Trial by trial: a nanobody on Balneolaceae acyl-ACP thioesterase

Today's target is the acyl-[acyl-carrier-protein] thioesterase from Balneolaceae, and the binder is a nanobody, with each chain numbered sequentially as shown.

Target sequence: MNHSEHKNIYRVPFKVRSYEVDHQETSTLSSVCNYFQEAAGLHAHHLNFDIAQLRENGNTWVLYKMHIRLNTLPKRWQTIEVITWPSSGDGLRAFRDYELRDGENNLLGSGISQWMVLNVKTGRPVRMPKEIMEMGLESPPHVIEPDKSQIPGGNYGHREFITTVGVHDLDMNSHVNNVKYIEWITGYLPDEDISGRSCNEIEIQYAAEALKGDRIHMTYEKQADGETLKFRHSLFKNEEIKPIATAFTTWV

Starting nanobody, the first parent sequence: QVKLQESGGGLVQPGESLTLSCAVSVRNFSDYVLGWYRQAPGKQREMVASIGRKGGTFYLDSVKGRFTVSRDNTKNTVKLQMNSLKPEDTAIYYCNARVLEGYKITNYWGQGTQVTVSS

Predicted structure:
């Protein structure tokens, strides 16, 4: 049996574009997240379980957590491939795994996302469709061990103003695009705090949506300083006490 | 009540082979996806090999071509043939069986069997 033709495994090639890299000409972590989300969306559409299909029944997908770990940052114009599959689940959450590979099939990085299905009118979680759980049962195992635990928020000092949400920060549902949270977290640390390093790992939990006009603030704290740097982050909107997202980042 | 019992672990020299076996006491063995995981001291548990209900297999990159997973639905067993063993293969190996129960994927684990490849 040719396992590479399994319908639960989806492959999407990309070529790293100039606007997807930083001044070191390597892909940003937010760009990698965009590749993962595009591949996941294409696969869900192919399987007839995308956002549009769920909305026919009054439901929608919500991203709860994303974990991206890169061994090697892709370079400008490099050919890469995202391999993705729906994986395990517990009836409330469904997991999706990702591999990022180069043109020689070397592993560049891995990812795992956690999803929920919400009823659009009530905003409450609904039971994961059984068909999605069946696909997860037959899929490859996790590339990152699932972690359902909460990422704690906190106030780590002064809340730094980041931006006021504009129209170009929104997705097609008029909420802030999930990748923007990663851009804000990784893009607004002072240069002296990161000492010329690049972010190669993020674990982010999404707690609340943001809308056009919201004022975004961040607080962060260095957790480790050595061969790699580690930070914890909380994002806030307006004057709210509870964070809209929390994260850990690793810098190499 | 689902019980998994591993056997076949032990101490071997580099380049040698071992066969792990796992007996799975369930009524509907053919409904289960079976697999082998391993955990070395201080490391996270990782999947080594899995075999689906229709025989499709997946392997960890570092063992692909050296290890072979198989299942026998008449004996309710899953086996891992481990060839060309290396010191980095040293770990506790766990049998895993997973199944969809209602709307939830449930995992069952064995107690583990030690595999040690001398350095």
């Amino acid at each position: 049996m040719n396992h590479s033709e399994h319908k639960n495994i989806y492959r999407v090639p990309f070529k790293v574009r100039s606007y997807e890299v930083d001044h070191q000409e390597t892909s940003t972590l937010s760009s990698v997240c965009n590749y993962f989300q595009e591949a996941a969306g294409l696969h869900a559409h192919h399987l007839n379980f995308d956002i549009a299909q769920l909305r026919e029944n009054g439901n929608t997908w919500v991203l709860y957590k994303m974990h991206i770990r890169l061994n090697t940052l892709p370079k400008r114009w490099q050919t890469i491939e995202v391999i993705t599959w729906p994986s395990s689940g517990d009836g409330l959450r469904a997991f999706r795994d990702y591999e990022l590979r180069d043109g020689e099939n070397n592993l560049l990085g891995s990812g795992i996302s956690q999803w929920m299905v919400l009823n659009v009118k009530t905003g409450r979680p609904v039971r994961m469709p059984k068909e999605i759980m069946e696909m997860g049962l037959e899929s490859p195992p996790h590339v990152i061990e699932p972690d359902k635990s909460q990422i704690p928020g906190g106030n780590y000092g002064h809340r730094e103003f980041i931006t006021t949400v504009g129209v170009h920060d929104l997705d097609m549902n008029s909420h802030v695009n999930n990748v923007k949270y990663i851009e804000w977290i990784t893009g607004y640390l002072p240069d002296e705090d990161i000492s010329g390093r690049s972010c190669n790992e993020i674990e982010i939990q999404y707690a609340a949506e943001a809308l056009k006009g919201d004022r975004i603030h961040m607080t962060y704290e260095k957790q480790a300083d050595g061969e790699t740097l580690k930070f914890r982050h909380s994002l806030f909107k307006n004057e709210e006490i509870k964070p809209i997202a929390t994260a850990f980042t690793t810098w190499v | 009540q689902v019980k998994l019992q591993e056997s076949g672990g032990g101490l071997v020299q580099p380049g040698e082979s071992l066969t792990l076996s796992c007996a799975v006491s369930v009524r509907n063995f053919s409904d289960y996806v079976l697999g082998w995981y391993r955990q070395a001291p201080g490391k996270q548990r990782e999947m080594v090999a899995s075999i689906g209900r229709k025989g499709g297999t997946f392997y960890l990159d570092s063992v692909k071509g050296r290890f072979t997973v198989s299942r026998d639905n008449t004996k309710n067993t899953v086996k891992l043939q481990m060839n060309s063993l290396k010191p980095e293969d040293t770990a506790i190996y766990y049998c895993n069986a997973r199944v969809l129960e209602g709307y939830k994927i449930t995992n069952y684990w064995g107690q583990g069997t030690q595999v040690t490849v001398s350095s």

Everything here is computed, not measured: the structures are models, and each change in binding is a structure prediction model's own estimate, with no laboratory test behind it.

Trial 1 is the mutation K104->R, in CDR3. It is predicted to be harmless, with no real change in either direction, and the parent sequence stays as it is. In the parent, K104 packs against D90 of the target. The arginine only grazes D90, while small new contacts appear far away, at the target's first residues: the binder's D61 hydrogen-bonds to the backbone of M1, and K64 packs against N2. Lysine and arginine are both positively charged, which probably explains why an acidic neighbor accepts either.

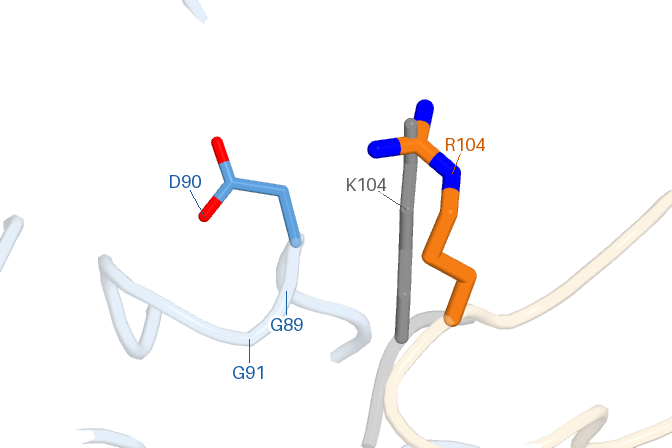
K104->R in close-up near target residues G89, D90 and G91, with the old side chain gray, the new one orange and the target blue. Only one of the repeated predictions is pictured each time, with dashes for its possible hydrogen bonds; only those that persist from model to model count as bonds in the text.

Trial 2 turns to CDR2 with F58->W. Computed binding stays about level, so F58 is kept. The phenylalanine lies against I9, S139 and P140 of the target. The tryptophan shifts along the surface, holding P140, picking up P141 and letting go of I9 and S139. Elsewhere, the binder's I105 loses its packing on M133. Both side chains are large and aromatic, and either seems able to use this proline-containing stretch, which may be why the swap costs nothing visible.

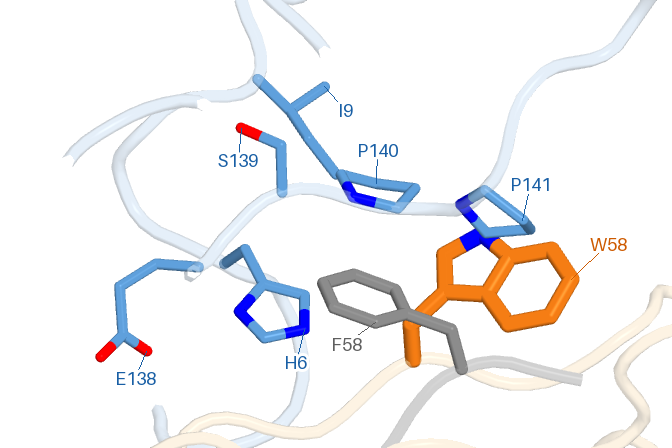
F58->W in close-up, with target residues H6, I9, E138, S139, P140 and P141.

Trial 3 is Y103->W, back in CDR3. The calculation neither favors nor disfavors it, and the parent sequence carries on unchanged. Y103 packs on R127 and K130 of the target, and its backbone pairs with the backbone of G91 through a hydrogen bond. W103 keeps the packing on both basic residues but loses the backbone bond, and I105 gives up its contact with G136. One aromatic ring replaces another over the same two residues, and that likely offsets the loss.

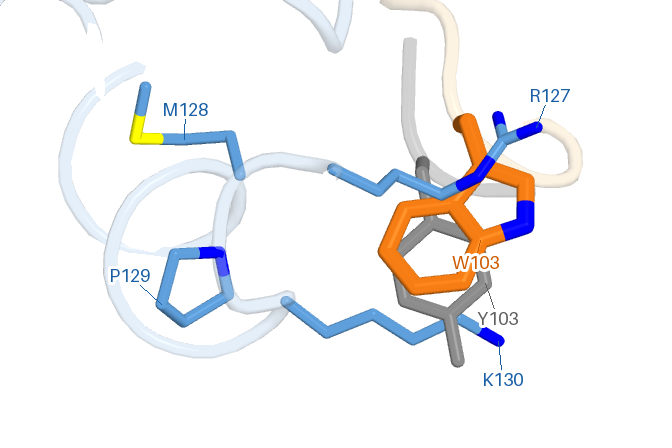
Y103->W in close-up, with target residues R127, M128, P129 and K130.

Trial 4 is R98->W, also in CDR3. This one is predicted to be strongly harmful, and it is dropped. In the parent, the R98 side chain hydrogen-bonds to the backbone of L137 and S139 and also packs on L137. For the tryptophan, the model gives no binding pose it can trust, so there are no new contacts to read. A plausible reason is that tryptophan, bulky and uncharged, cannot replace the hydrogen bonds that arginine makes here.

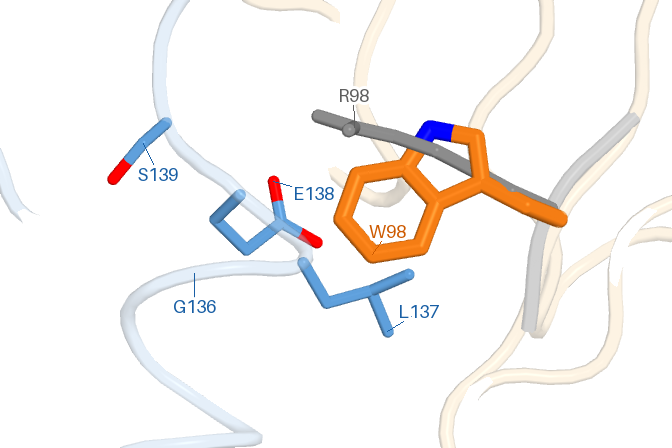
R98->W laid onto the earlier design's pose, with target residues G136, L137, E138 and S139.

Trial 5 is I105->T, near the end of CDR3. By the score it is neither superior nor inferior, and I105 remains. The isoleucine packs on S88, M133, G136 and L137, and its backbone hydrogen-bonds with the backbone of G89. The threonine retains only the packing on S88. Threonine is smaller and more polar, so the thinner contact makes sense. Why the prediction shows no matching penalty, the contacts do not explain.

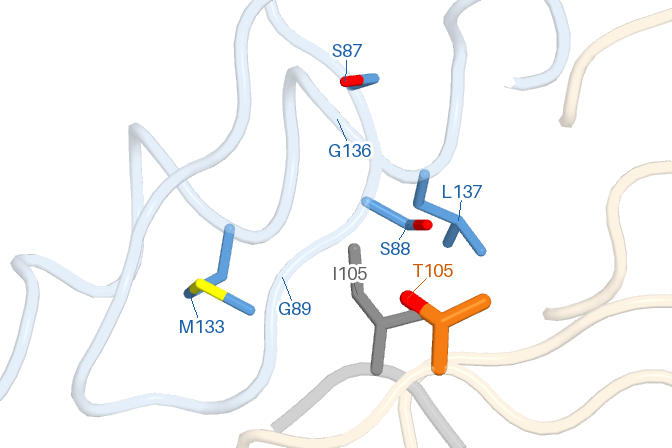
I105->T in close-up, with target residues S87, S88, G89, M133, G136 and L137.

Trial 6 returns to position 103 with Y103->L. Affinity is expected to stay about the same, and the tyrosine is kept. Here the contacts agree with the outcome: L103 still packs on R127 and K130, and the backbone hydrogen bond with G91 is still in place. Taken with the tryptophan result, this suggests that the position needs a sizeable side chain more than it needs an aromatic ring or a hydroxyl.

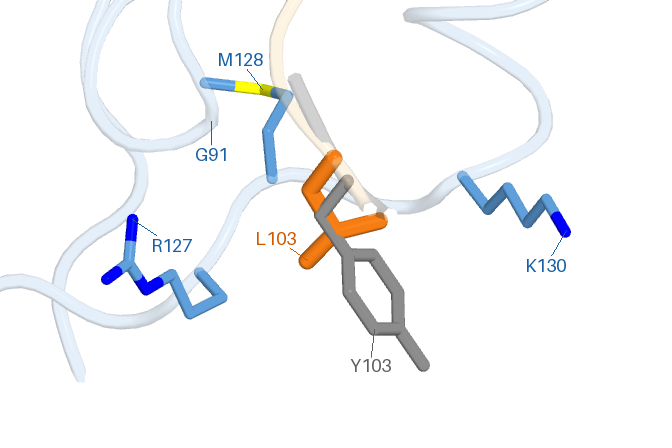
Y103->L in close-up, with target residues G91, R127, M128 and K130.

Trial 7 revisits position 98 with R98->K. The mutation is predicted to be harmless, though it brings no gain, so R98 stays. The lysine side chain still hydrogen-bonds to the backbone of L137 and still packs on that residue, but the bond to the backbone of S139 is gone. Lysine is long, charged and able to donate hydrogen bonds, as arginine is, and that shared character probably accounts for the tolerance.

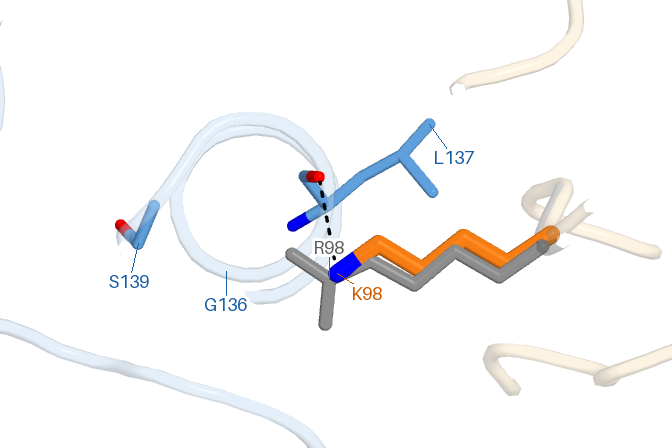
R98->K in close-up, with target residues G136, L137 and S139.

Trial 8 moves to the glycine-rich part of CDR2 with G55->L. Computed binding does not move appreciably, and the glycine is retained. G55 has no steady contact with the target, and neither does L55. A larger, greasy side chain can help only if it finds something to rest against, and here it appears to find nothing.

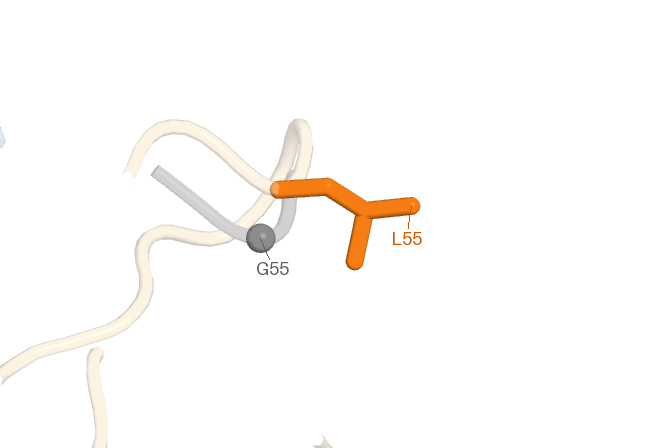
G55->L in close-up, with no target residue close enough to be drawn.

Trial 9 is T57->S, two positions further along CDR2. The score calls it even with the parent sequence, which is left alone. T57 has only a glancing contact with H3 of the target, and S57 has an equally faint one with E5. At a distance, I105 loses its packing on G136. Both residues are small and carry a hydroxyl, so a muted response at the edge of the interface is unsurprising.

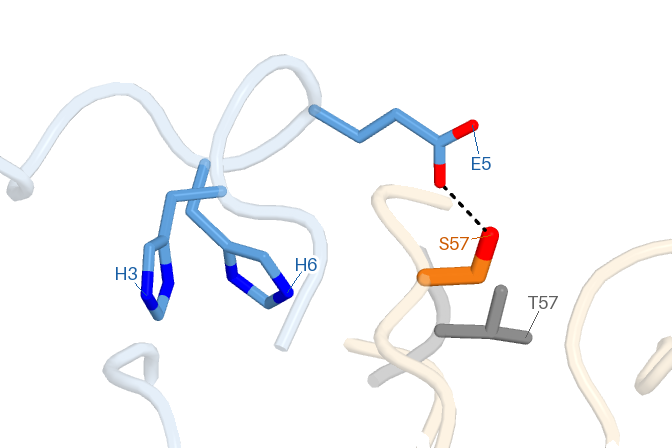
T57->S in close-up, with target residues H3, E5 and H6.

Trial 10 is G102->N, in CDR3. It is expected neither to enhance nor to reduce affinity, and G102 is kept. The glycine brushes K130 of the target, while the asparagine makes no lasting contact at all. The position seems to contribute little directly, so a small polar side chain has little to disturb and little to gain.

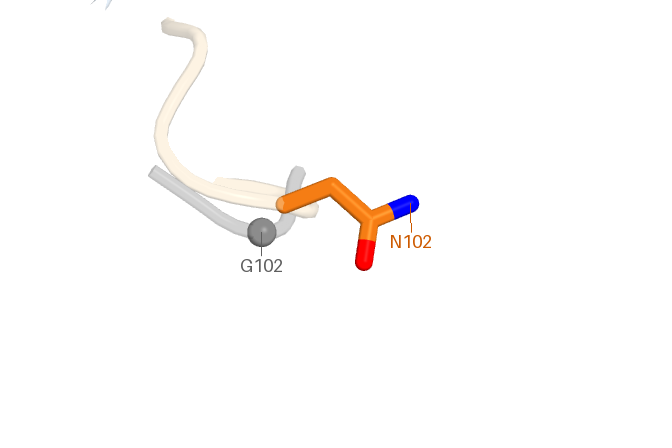
G102->N in close-up, with no target residue close enough to be drawn.

Trial 11 is G56->L, in CDR2 between the two positions just visited. The calculation favors it: predicted binding goes up by a plain margin, and the mutation is carried forward, so the parent sequence now has L56. The contacts give only a thin account. G56 has no steady partner on the target, and L56 merely skims E138. Added nonpolar surface near the target may help, but the size of the gain is not really explained by what the model shows.

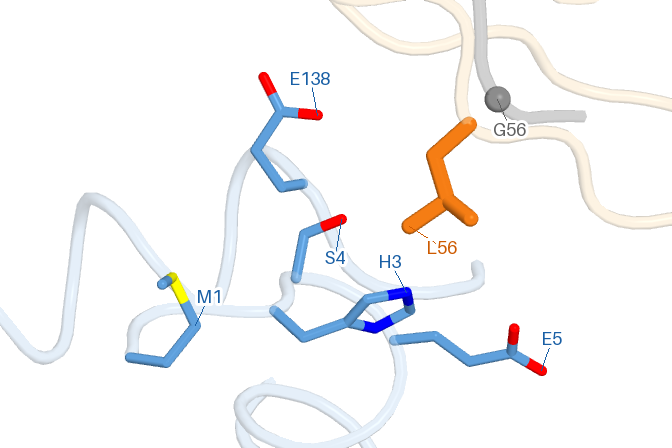
G56->L in close-up, with target residues M1, H3, S4, E5 and E138.

Trial 12 repeats K104->R, now in the parent sequence that carries L56. Once more the change is predicted to be harmless and nothing more, so K104 stays. This time the arginine packs on D90 just as the lysine does. The inference from the first attempt holds: a positive charge beside D90 is what the two residues share, and the calculation does not distinguish between them.

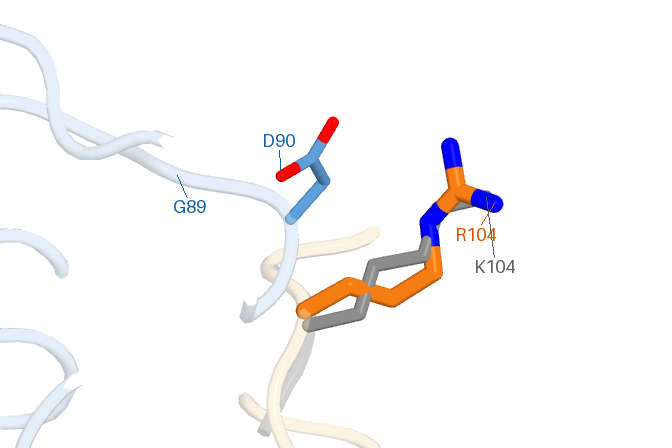
K104->R in close-up in the parent carrying L56, with target residues G89 and D90.

Trial 13 is L100->Y, in CDR3. It is disfavored by the calculation, plainly though not drastically, and L100 is kept. The leucine packs on M133 and E134 of the target. Tyrosine holds both and adds K130, which on its own looks like an improvement. But neighbors suffer: R98 no longer packs on L137, and Y103 no longer packs on K130. The bulkier ring may be crowding the rest of the loop, so that its own gain is paid for next door.

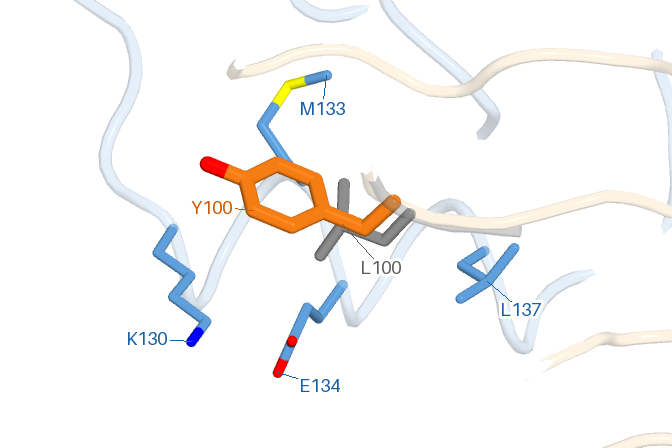
L100->Y in close-up, with target residues K130, M133, E134 and L137.

Trial 14 is G52->L, in CDR2. It is predicted to be very helpful, a large step up, and it joins G56->L in the parent sequence. G52 does no more than touch E138. L52 packs on both H6 and E138, while nearby S50 gains packing on P141 and F58 gives up S139. A likely reason is that leucine supplies nonpolar bulk where glycine has no side chain to offer, and here, unlike at position 55, the target is within reach.

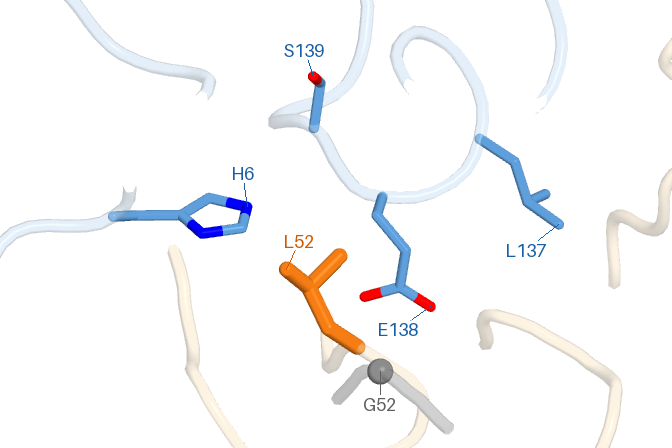
G52->L in close-up, with target residues H6, L137, E138 and S139.

Trial 15 comes back to position 98 with R98->Y. Computed binding goes down sharply, and the arginine stays. In the current parent, R98 hydrogen-bonds to the backbone of L137 and S139 and packs on L137 and P141. Y98 keeps only the packing on L137. The disturbance spreads as well: R53 loses its packing on E138, L100 loses K130, and I105 loses G136. Tyrosine is uncharged and does not recover the hydrogen bonds, which is probably a large part of the cost.

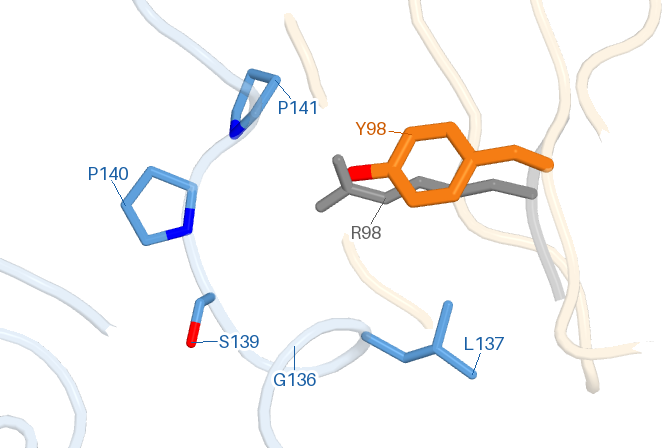
R98->Y in close-up, with target residues G136, L137, S139, P140 and P141.

Trial 16 is G102->S. By the score it is a near tie with the parent sequence, which does not change. The faint touch on K130 disappears, and S102 finds no steady contact of its own. Around it, Y103 swaps its packing on K130 for a hydrogen bond to R127, and I105 gains packing on M133. These small gains and losses may simply balance.

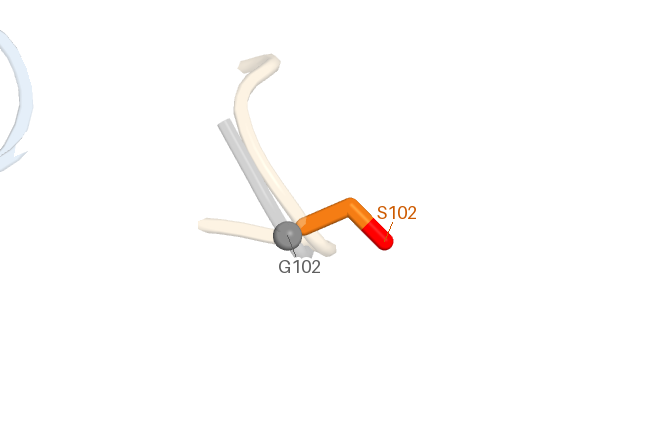
G102->S in close-up, with no target residue close enough to be drawn.

Trial 17 is G102->D, at the same glycine. It too is predicted to be harmless, without benefit, and G102 remains. The aspartate has no steady contact with the target. Its negative charge might have been expected to matter with K130 in the neighborhood, but the model shows no lasting interaction between them.

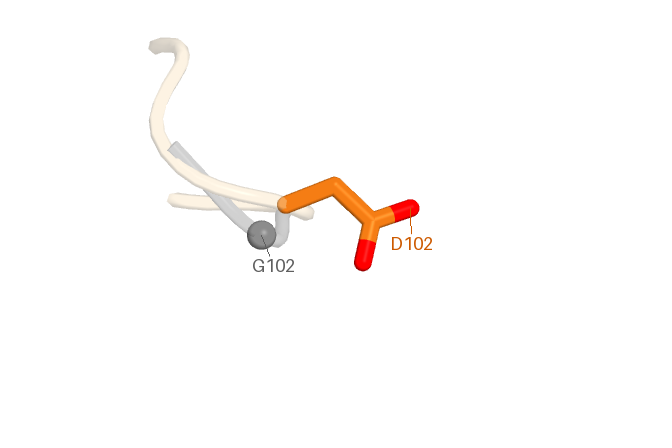
G102->D in close-up, with no target residue close enough to be drawn.

The best design overall is therefore the starting nanobody with two mutations, G56->L and G52->L, and it is predicted to bind far better than the start.

Final sequence: QVKLQESGGGLVQPGESLTLSCAVSVRNFSDYVLGWYRQAPGKQREMVASILRKGLTFYLDSVKGRFTVSRDNTKNTVKLQMNSLKPEDTAIYYCNARVLEGYKITNYWGQGTQVTVSS

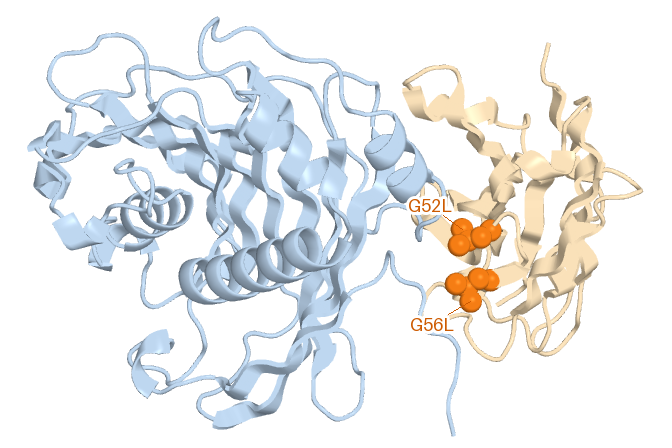
The whole final complex, target pale blue and binder pale orange, with the side chains that differ from the start shown as orange spheres.

So what does this target want from a binder, as far as the predictions go? In CDR2, they favor nonpolar bulk, but only where it can reach the target. Leucine at 52, against H6 and E138, brings the larger gain. Leucine at 56 also helps, and in the final model it packs on H6, though its benefit is less well explained. Leucine at 55 touches nothing and adds nothing. No other side chain was tried at these three positions, so leucine itself may not be special. At 58, a large aromatic residue suits the area around P140, and phenylalanine and tryptophan score alike.

In CDR3, position 98 is the most sensitive one tested. It wants a long, positively charged side chain that can hydrogen-bond to the backbone around L137. Arginine and lysine both serve, while tryptophan and tyrosine are the changes to avoid. At 100, leucine is favored over the bulkier tyrosine. Position 103 accepts tyrosine, tryptophan or leucine over R127 and K130, and 104 accepts either lysine or arginine beside D90. Position 105 tolerates threonine in place of isoleucine despite the lost packing, and 102 is indifferent to every small polar or acidic residue tried.

R53 was never varied, but it forms salt bridges with E134 and E138 in the model, so a positive charge there looks worth keeping. The broad advice the predictions favor is to hold on to the arginine at 98, fill the gaps in CDR2 that face the target with nonpolar side chains, and be wary of extra bulk in the middle of CDR3.